Q: How does a small protein grip a surface that mixes greasy side chains, charges and exposed backbone? That is the problem at this site on YehT, a probable transcriptional regulatory protein from Bacteroidota.

The target sequence: MKKQTLIIVDSDSSLRQQLIDYIKRSDYPAGFLECCNGVEALRYINSLQPDAVFLDVQLPGLNGFEILDRLECSPSIILTSCCTSHAARAFEYDVVDYLPKPFTLQRLQITLQKLAGQREISSEVHCKAHSYPRHILLEKGNRLTKIPIAEIAYLKADKDYCWVHTVSGETFLSNYGIGKLISRLDPHQFIRIHRSYVINLDYIDGCYKDISKLFITLPNNVELNVGRSYLPTIKELIF

The starting minibinder, 76 residues long: GKKKKIKISEEDRKEIKELMEQAKKYQKSGDIEKLAKVYAEMFKLAVELDIDFENVNASEMYKYFQNKKFIKYIEN

Predicted structure:
Amino acid sequence: MKKQTLIIVDSDSSLRQQLIDYIKRSDYPAGFLECCNGVEALRYINSLQPDAVFLDVQLPGLNGFEILDRLECSPSIILTSCCTSHAARAFEYDVVDYLPKPFTLQRLQITLQKLAGQREISSEVHCKAHSYPRHILLEKGNRLTKIPIAEIAYLKADKDYCWVHTVSGETFLSNYGIGKLISRLDPHQFIRIHRSYVINLDYIDGCYKDISKLFITLPNNVELNVGRSYLPTIKELIF
Amino acid sequence: GKKKKIKISEEDRKEIKELMEQAKKYQKSGDIEKLAKVYAEMFKLAVELDIDFENVNASEMYKYFQNKKFIKYIEN
């Protein structure tokens, strides 16, 4: 595993040293840059473009969420906080993990495994300097439900809205249209096949041709036609 | 295991010297943003070369790259 650049952001020097010690004891190869305030952290995150950042939510002045809103790069983010009330807001950001303080070595090792897995995937996919969300908050009834992106089978446009269909057969309504949703999804996993449909390539059961139309079959007896203008792109991905 | 002496190539040495000169320039001019960019590049290069120094504090970055230990590393 290649040596990683990590930025550790917390005003408490004892906590920064504990975190660095835990990472070193876990044999995670890294060089560490420490920041004790949000302005300094934002400056060096944008300048260094590190592999990952451990970011305290509760920083004086510029807080952790304000830093996330101003990033010019996409490092892997681990949020830390002494308060559990920020966990819900953290779901609005695509963070690798959320670590309530105090945390144990064992808890941090789970986070490091997530980081290592993320680096492996990024290395294999070749070099896009971006991260895609792994979960999305979607409305069902009167509740927002956190849905793993991996469980999405397909999207279906409905005027200004989009229905998200999972492999379990559940459906969720998104306030974002299908074009906006696909722009935030990994194009190696999700592809648009019709002005009204986006599919997850992982769940294609098969395809068949009926006269001049190509149909993609998905779980739950779902069959979606491929729009004529989308045929060339699909033929390169589905053999 | 055995302590490994890291050998810096002539090309890496030249690059580090150029970065050090840029850092001096921006430190004199007070250009904090450009100075941070230079220090970030020096840090990234130091990590790539596996140069062994203690953890780097951003507010004291100049101490690490203008330190006698780091300078000896570059001059040898």

A: It has to cover the nonpolar parts while giving buried polar groups new partners. Here the binder's second helix lies against target R43, Y44, S47, L48 and neighbouring strands, while its short strand pairs with target F32 and E34. All structures and changes in binding are computed by a model, not measured.

Q: What does A36F/M61L do?

A: It is predicted to weaken binding greatly, leaving no reliable pose. In the binder's second helix, A36 rests against target R43 and Y44; in its third, M61 covers target L33 and Y44. A ring may not fit where a methyl sat, though the branched leucine could also be responsible.

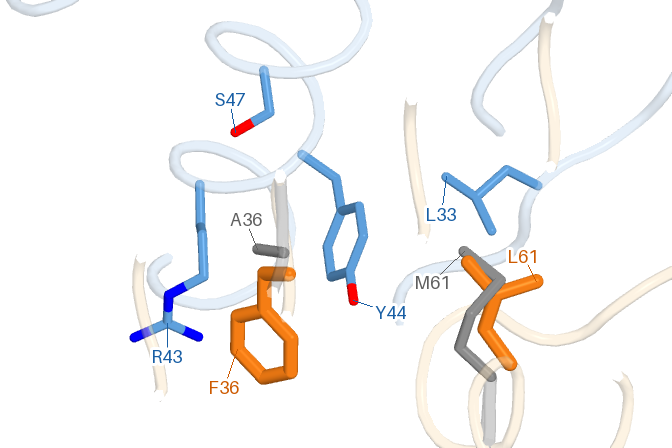
A36F/M61L overlaid on the earlier pose near target L33, R43 and Y44, with old side chains gray, new ones orange and target residues blue. These views use one predicted model apiece and draw its polar contacts as dashes; the text goes by what most predictions agree on, which may be fewer bonds.

Q: And S59H/M61W?

A: This candidate is expected to hurt badly, and the model cannot place it with confidence. Binder S59, in a loop, hydrogen-bonds to target E40 through its backbone. Histidine could in principle keep that bond, but adding two rings may crowd the region around target L33 and Y44.

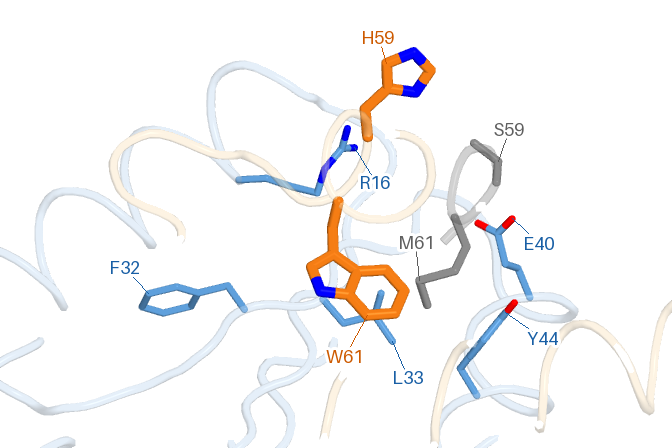
S59H/M61W overlaid on the earlier pose near target L33, E40 and Y44.

Q: What about E41K/E48D, in the second helix?

A: The pair is predicted to be beneficial and becomes the incumbent. Neither binder glutamate had a lasting target contact. K41 has none either, and the shorter D48 only grazes target K2. Opposite charges there might contribute, but the contacts do not really explain the gain.

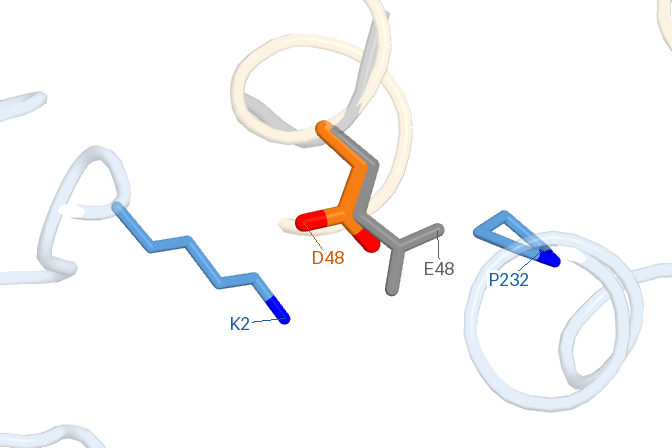
E48D with target K2 and P232, the old binder overlaid on the new pose.

Q: How does K37R/L45V compare with that incumbent?

A: It is predicted to be neutral, so it is not kept. In the second helix, binder position 37 stays positive and still just brushes target S47, while position 45 stays nonpolar and out of contact. The interface sees little difference.

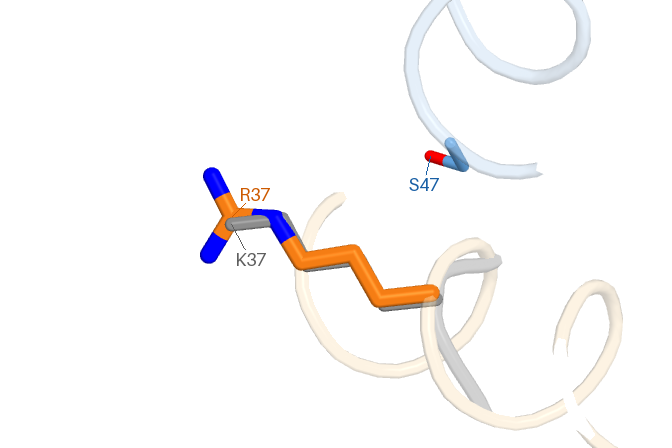
K37R beside target S47.

Q: What happens with F43Y/L45R?

A: Binding is predicted to weaken. Binder F43 reaches from the second helix into a patch formed by target T5, G31, F32, L33 and L48. Tyrosine hydrogen-bonds to the target F32 backbone but keeps only the packing on L48, and binder N55 loses its bond to target Q17. The new bond probably fails to repay the lost packing, although R45, which makes no steady contact, may share the blame.

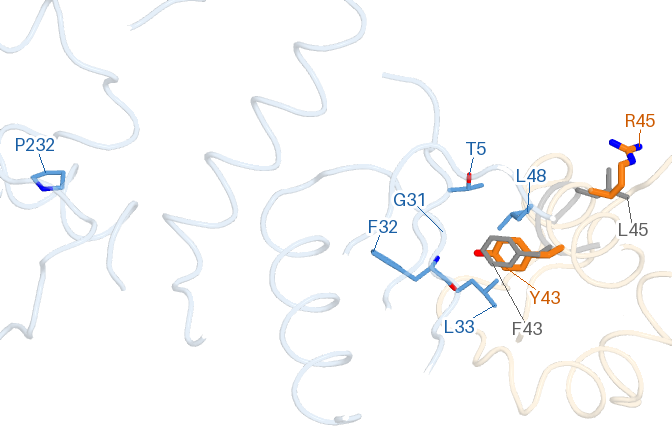
F43Y/L45R with target T5, G31, F32, L33 and L48.

Q: And F43L/V56E?

A: By the model, it is far less likely to bind, and no dependable pose emerges. Leucine offers the nonpolar patch less surface than phenylalanine. Binder V56, in the strand, pairs its backbone with target F32 and E34 and leans on target L33, so glutamate would put a charge against that leucine. Either could be costly.

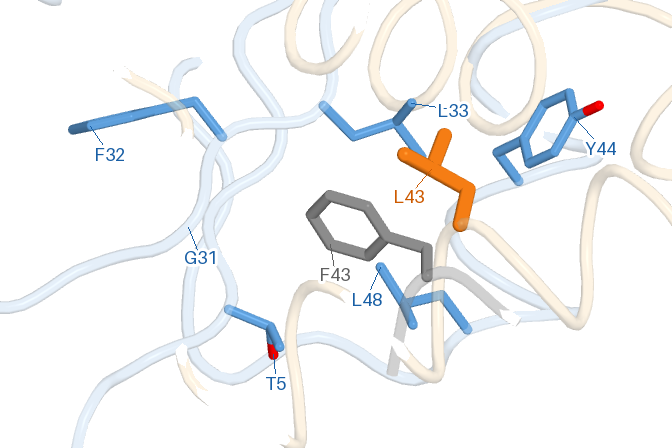
F43L overlaid on the earlier pose among target T5, F32, L33 and L48.

Q: What comes of A36L/D48S?

A: It is predicted to be strongly deleterious. Binder L36 still touches target R43 and Y44, and S48 loses the faint contact with target K2. Binder I32 and E33 stop packing on target R43, and binder F43 leaves target G31, while binder K44 gains bonds to the backbone of target L48 and Q49 and binder V47 reaches target G31. This suggests that the larger leucine shifts the helix, though its effect is not isolated.

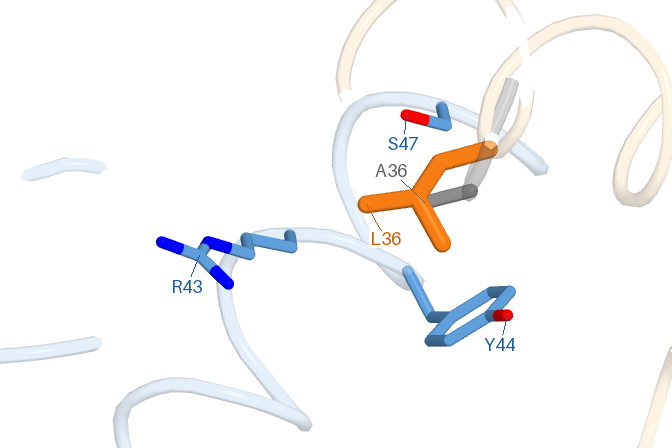
A36L with target R43, Y44 and S47.

Q: How about V56P/N57V, both in the strand?

A: The model expects it to hurt severely and finds no convincing pose. Proline lacks the amide hydrogen that binder V56 can offer for strand pairing, a plausible cause. Binder N57 only skims target R16, L33 and E34, but valine also removes a polar group near those charges.

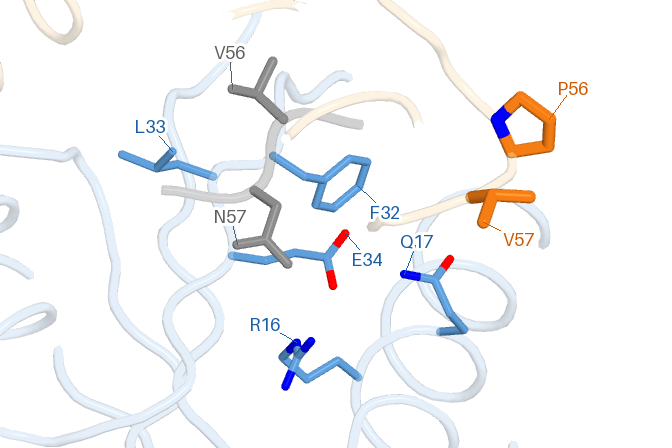
V56P/N57V overlaid on the earlier pose near target R16, F32, L33 and E34.

Q: What does Y39D/A40M do in the second helix?

A: It is predicted to be deleterious. Binder A40 sits on target S47 and L48, and methionine extends that reach to target L33 and Y44, while D39 gives up the tyrosine's light touch on target Y44. However, binder A58 and S59 lose target E40, and binder M61 loses target Y44. The longer side chain may gain its contacts by displacing others.

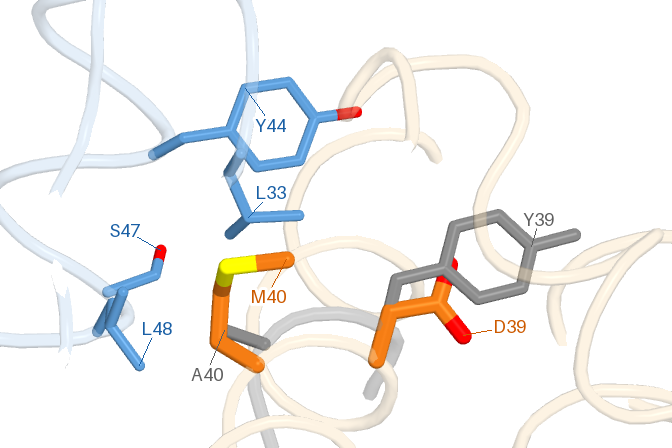
Y39D/A40M with target L33, Y44, S47 and L48.

Q: And S9N/A36G?

A: A large loss of binding is predicted. Binder position 9, in a loop, makes no steady contact either way. G36 only brushes target R43, Y44 and S47; binder E33 stops packing on target R43, and binder N55 loses target Q17. Glycine removes the packing methyl and tends to loosen helices, so it is the likelier cause.

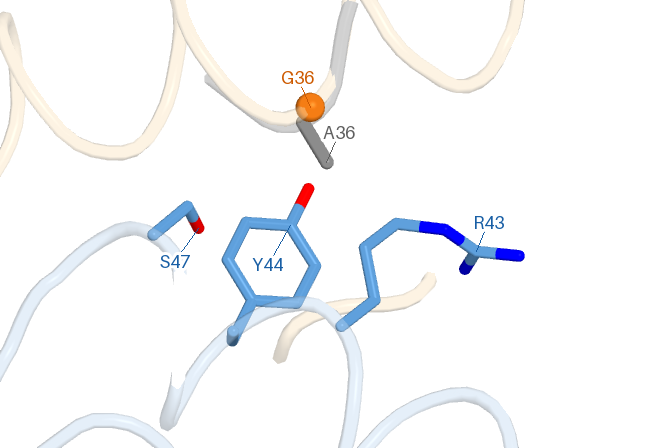
A36G beside target R43, Y44 and S47.

Q: What is the forecast for A36E/V56K?

A: It is much less likely to bind, by the model, and has no trustworthy pose. Both binder positions held compact nonpolar side chains, A36 against target R43 and Y44, and V56 against target L33. Glutamate might seem a match for the arginine, but burying long charged groups at these spots probably costs too much.

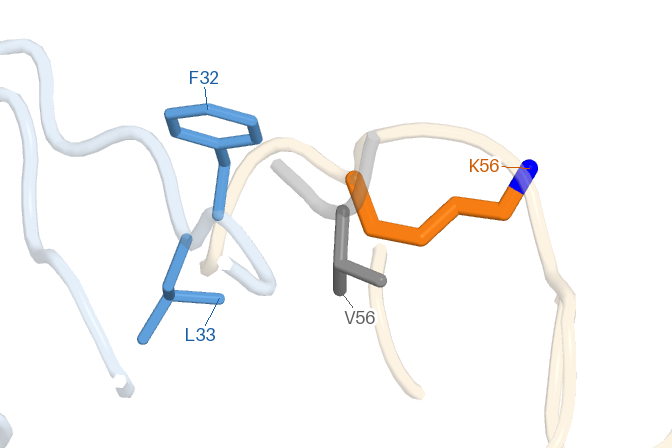
V56K with target F32 and L33.

Q: What about E15L/N57M?

A: This pair is expected to hurt greatly, with the pose left uncertain. Binder E15, in the first helix, has no lasting target contact, and binder N57 lies only lightly against the target strand and R16. Both polar side chains become greasy, but such sparse contacts do not explain so large a drop.

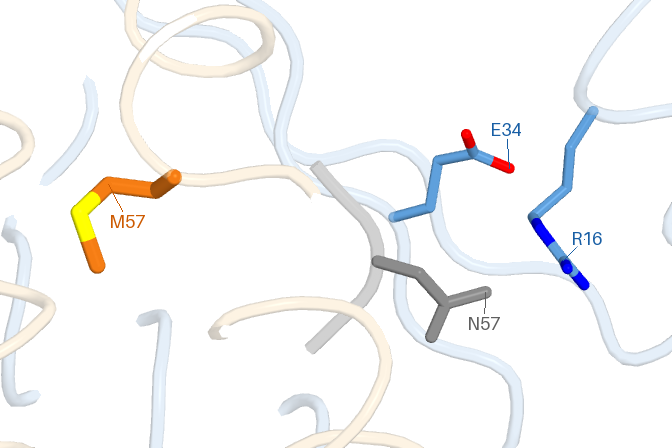
N57M overlaid on the earlier pose near target R16 and E34.

Q: And E11F/K44E?

A: It is predicted to weaken binding sharply, and no clear pose remains. Binder E11, in the first helix, is not a contact. Binder K44, in the second, lies near the like charge of target K2, so reversing it looks attractive on paper. The contacts leave the result unexplained, and the new phenylalanine may contribute.

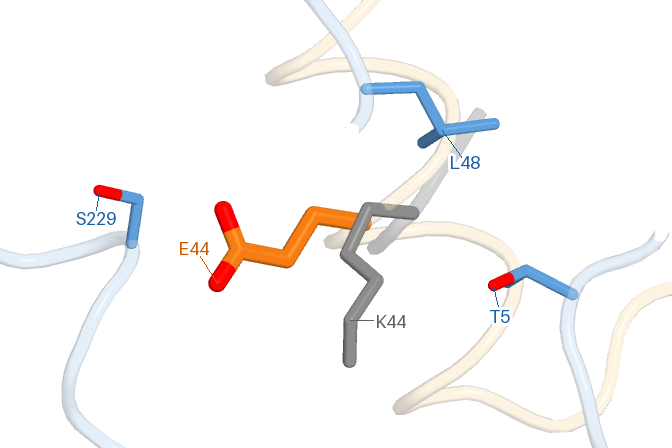
K44E overlaid on the earlier pose near target T5, L48 and S229.

Q: How does K37Y/F43I fare?

A: The prediction is strongly deleterious. Binder Y37 grazes target S47 just as lysine did. Binder I43 keeps target L48 but no longer covers T5, G31, F32 or L33, and the binder's bonds from N55 to target Q17 and from S59 to target E40 disappear. Being nonpolar seems insufficient here; the ring's reach probably matters.

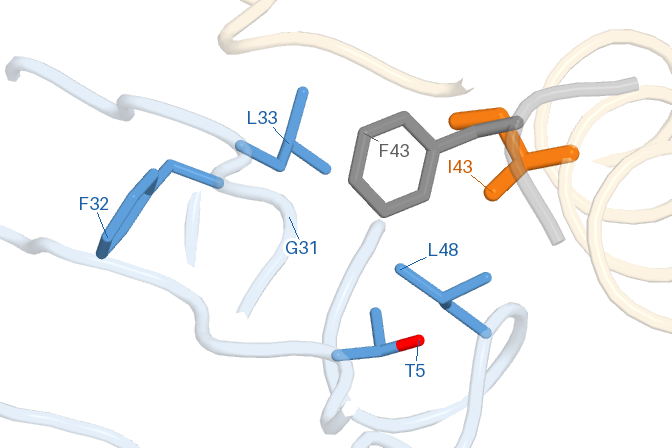
F43I among target T5, G31, F32, L33 and L48.

Q: What about D52G/A58G, in the loops flanking the strand?

A: It is predicted to strengthen binding, and becomes the incumbent. Binder position 52 has no steady contact before or after. G58 keeps the backbone bond to target E34 and trades alanine's packing on target E40 and Y44 for a hydrogen bond from its backbone to Y44. Binder E54 gains a salt bridge to target K3 and backbone pairing with target F32, while binder N55 releases target Q17, I20 and K24. The glycines may let the strand settle into longer pairing, but neither can be credited alone.

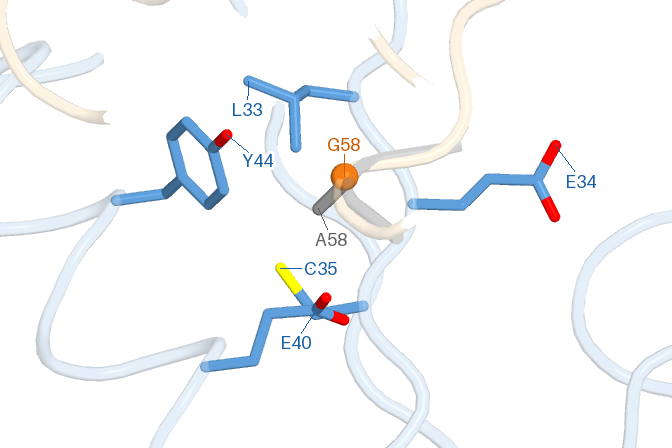
A58G with target L33, E34, E40 and Y44.

Q: Against this incumbent, what does E21K/V56K do?

A: It is expected to hurt heavily, with no credible pose. Binder E21, in the first helix, makes no steady target contact. That points toward V56K, which replaces a strand-favoring valine on target L33 with a flexible, charged side chain.

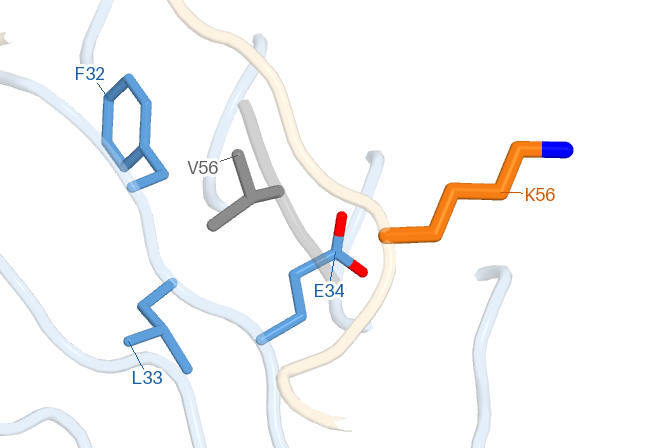
V56K overlaid on the earlier pose near target F32, L33 and E34.

Q: And K44L/N57V?

A: The model makes it far less likely to bind and settles on no pose. Binder K44 packs on target L48 despite sitting near target K2. Leucine would remove the repulsion but might pack differently, while binder V57 loses the amide that skirted target R16 and E34. The contacts cannot say which matters.

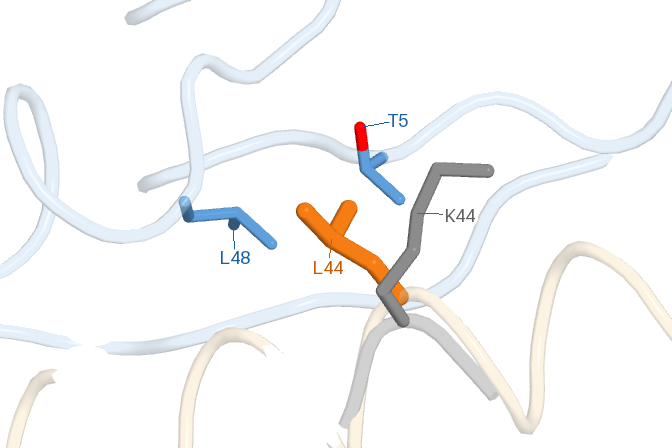
K44L overlaid on the earlier pose near target T5 and L48.

Q: What happens with E54T/V56K?

A: Binding is predicted to weaken greatly, and the placement becomes unreliable. Threonine cannot reproduce binder E54's salt bridge to target K3, and lysine again brings charge toward target L33. Both positions pair with the target's backbone, so that pairing may suffer too.

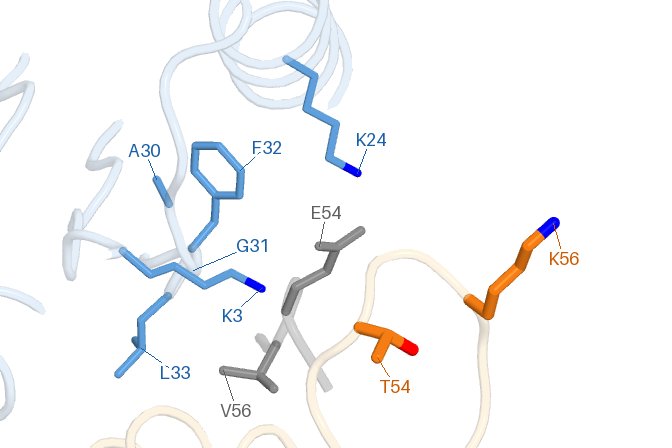
E54T/V56K overlaid on the earlier pose near target K3, F32 and L33.

Q: Which design is best overall?

A: The one carrying E41K/E48D/D52G/A58G. It is predicted to bind far better than the start, and its modelled interface is confident.

Its sequence: GKKKKIKISEEDRKEIKELMEQAKKYQKSGDIEKLAKVYAKMFKLAVDLDIGFENVNGSEMYKYFQNKKFIKYIEN

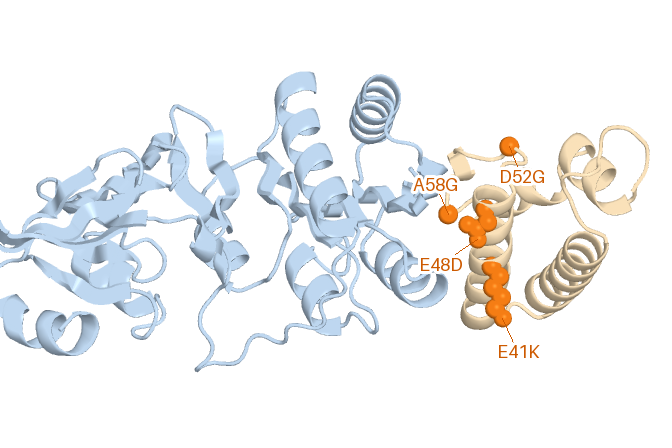
The whole final complex, with the target pale blue, the binder pale orange and side chains that differ from the start as orange spheres.

Q: What does this target want from a binder?

A: The predictions favor a close-fitting helix beside a paired strand. On the binder's helix, that means phenylalanine at 43 for the patch around target L33 and L48, and alanines at 36 and 40 against target R43, Y44, S47 and L48. Binder I32 and E33 hold target R43, with K44 on target L48 and V47 on target K3 and T5.

Along the strand and its loops, they favor backbone bonds from binder positions 54, 56, 58 and 59 to target F32, E34, Y44 and E40. The preferred design has valine at 56, glycines at 52 and 58, acidic D50 and E54 facing target K3, and M61 on target Y44.

They disfavor resizing the two alanines, replacing F43, putting charge or proline at 56, and making 57 greasy; candidates altering K44 or M61 also fare poorly. Because every substitution comes with a partner, these preferences are inferences, firmest where several different candidates agree.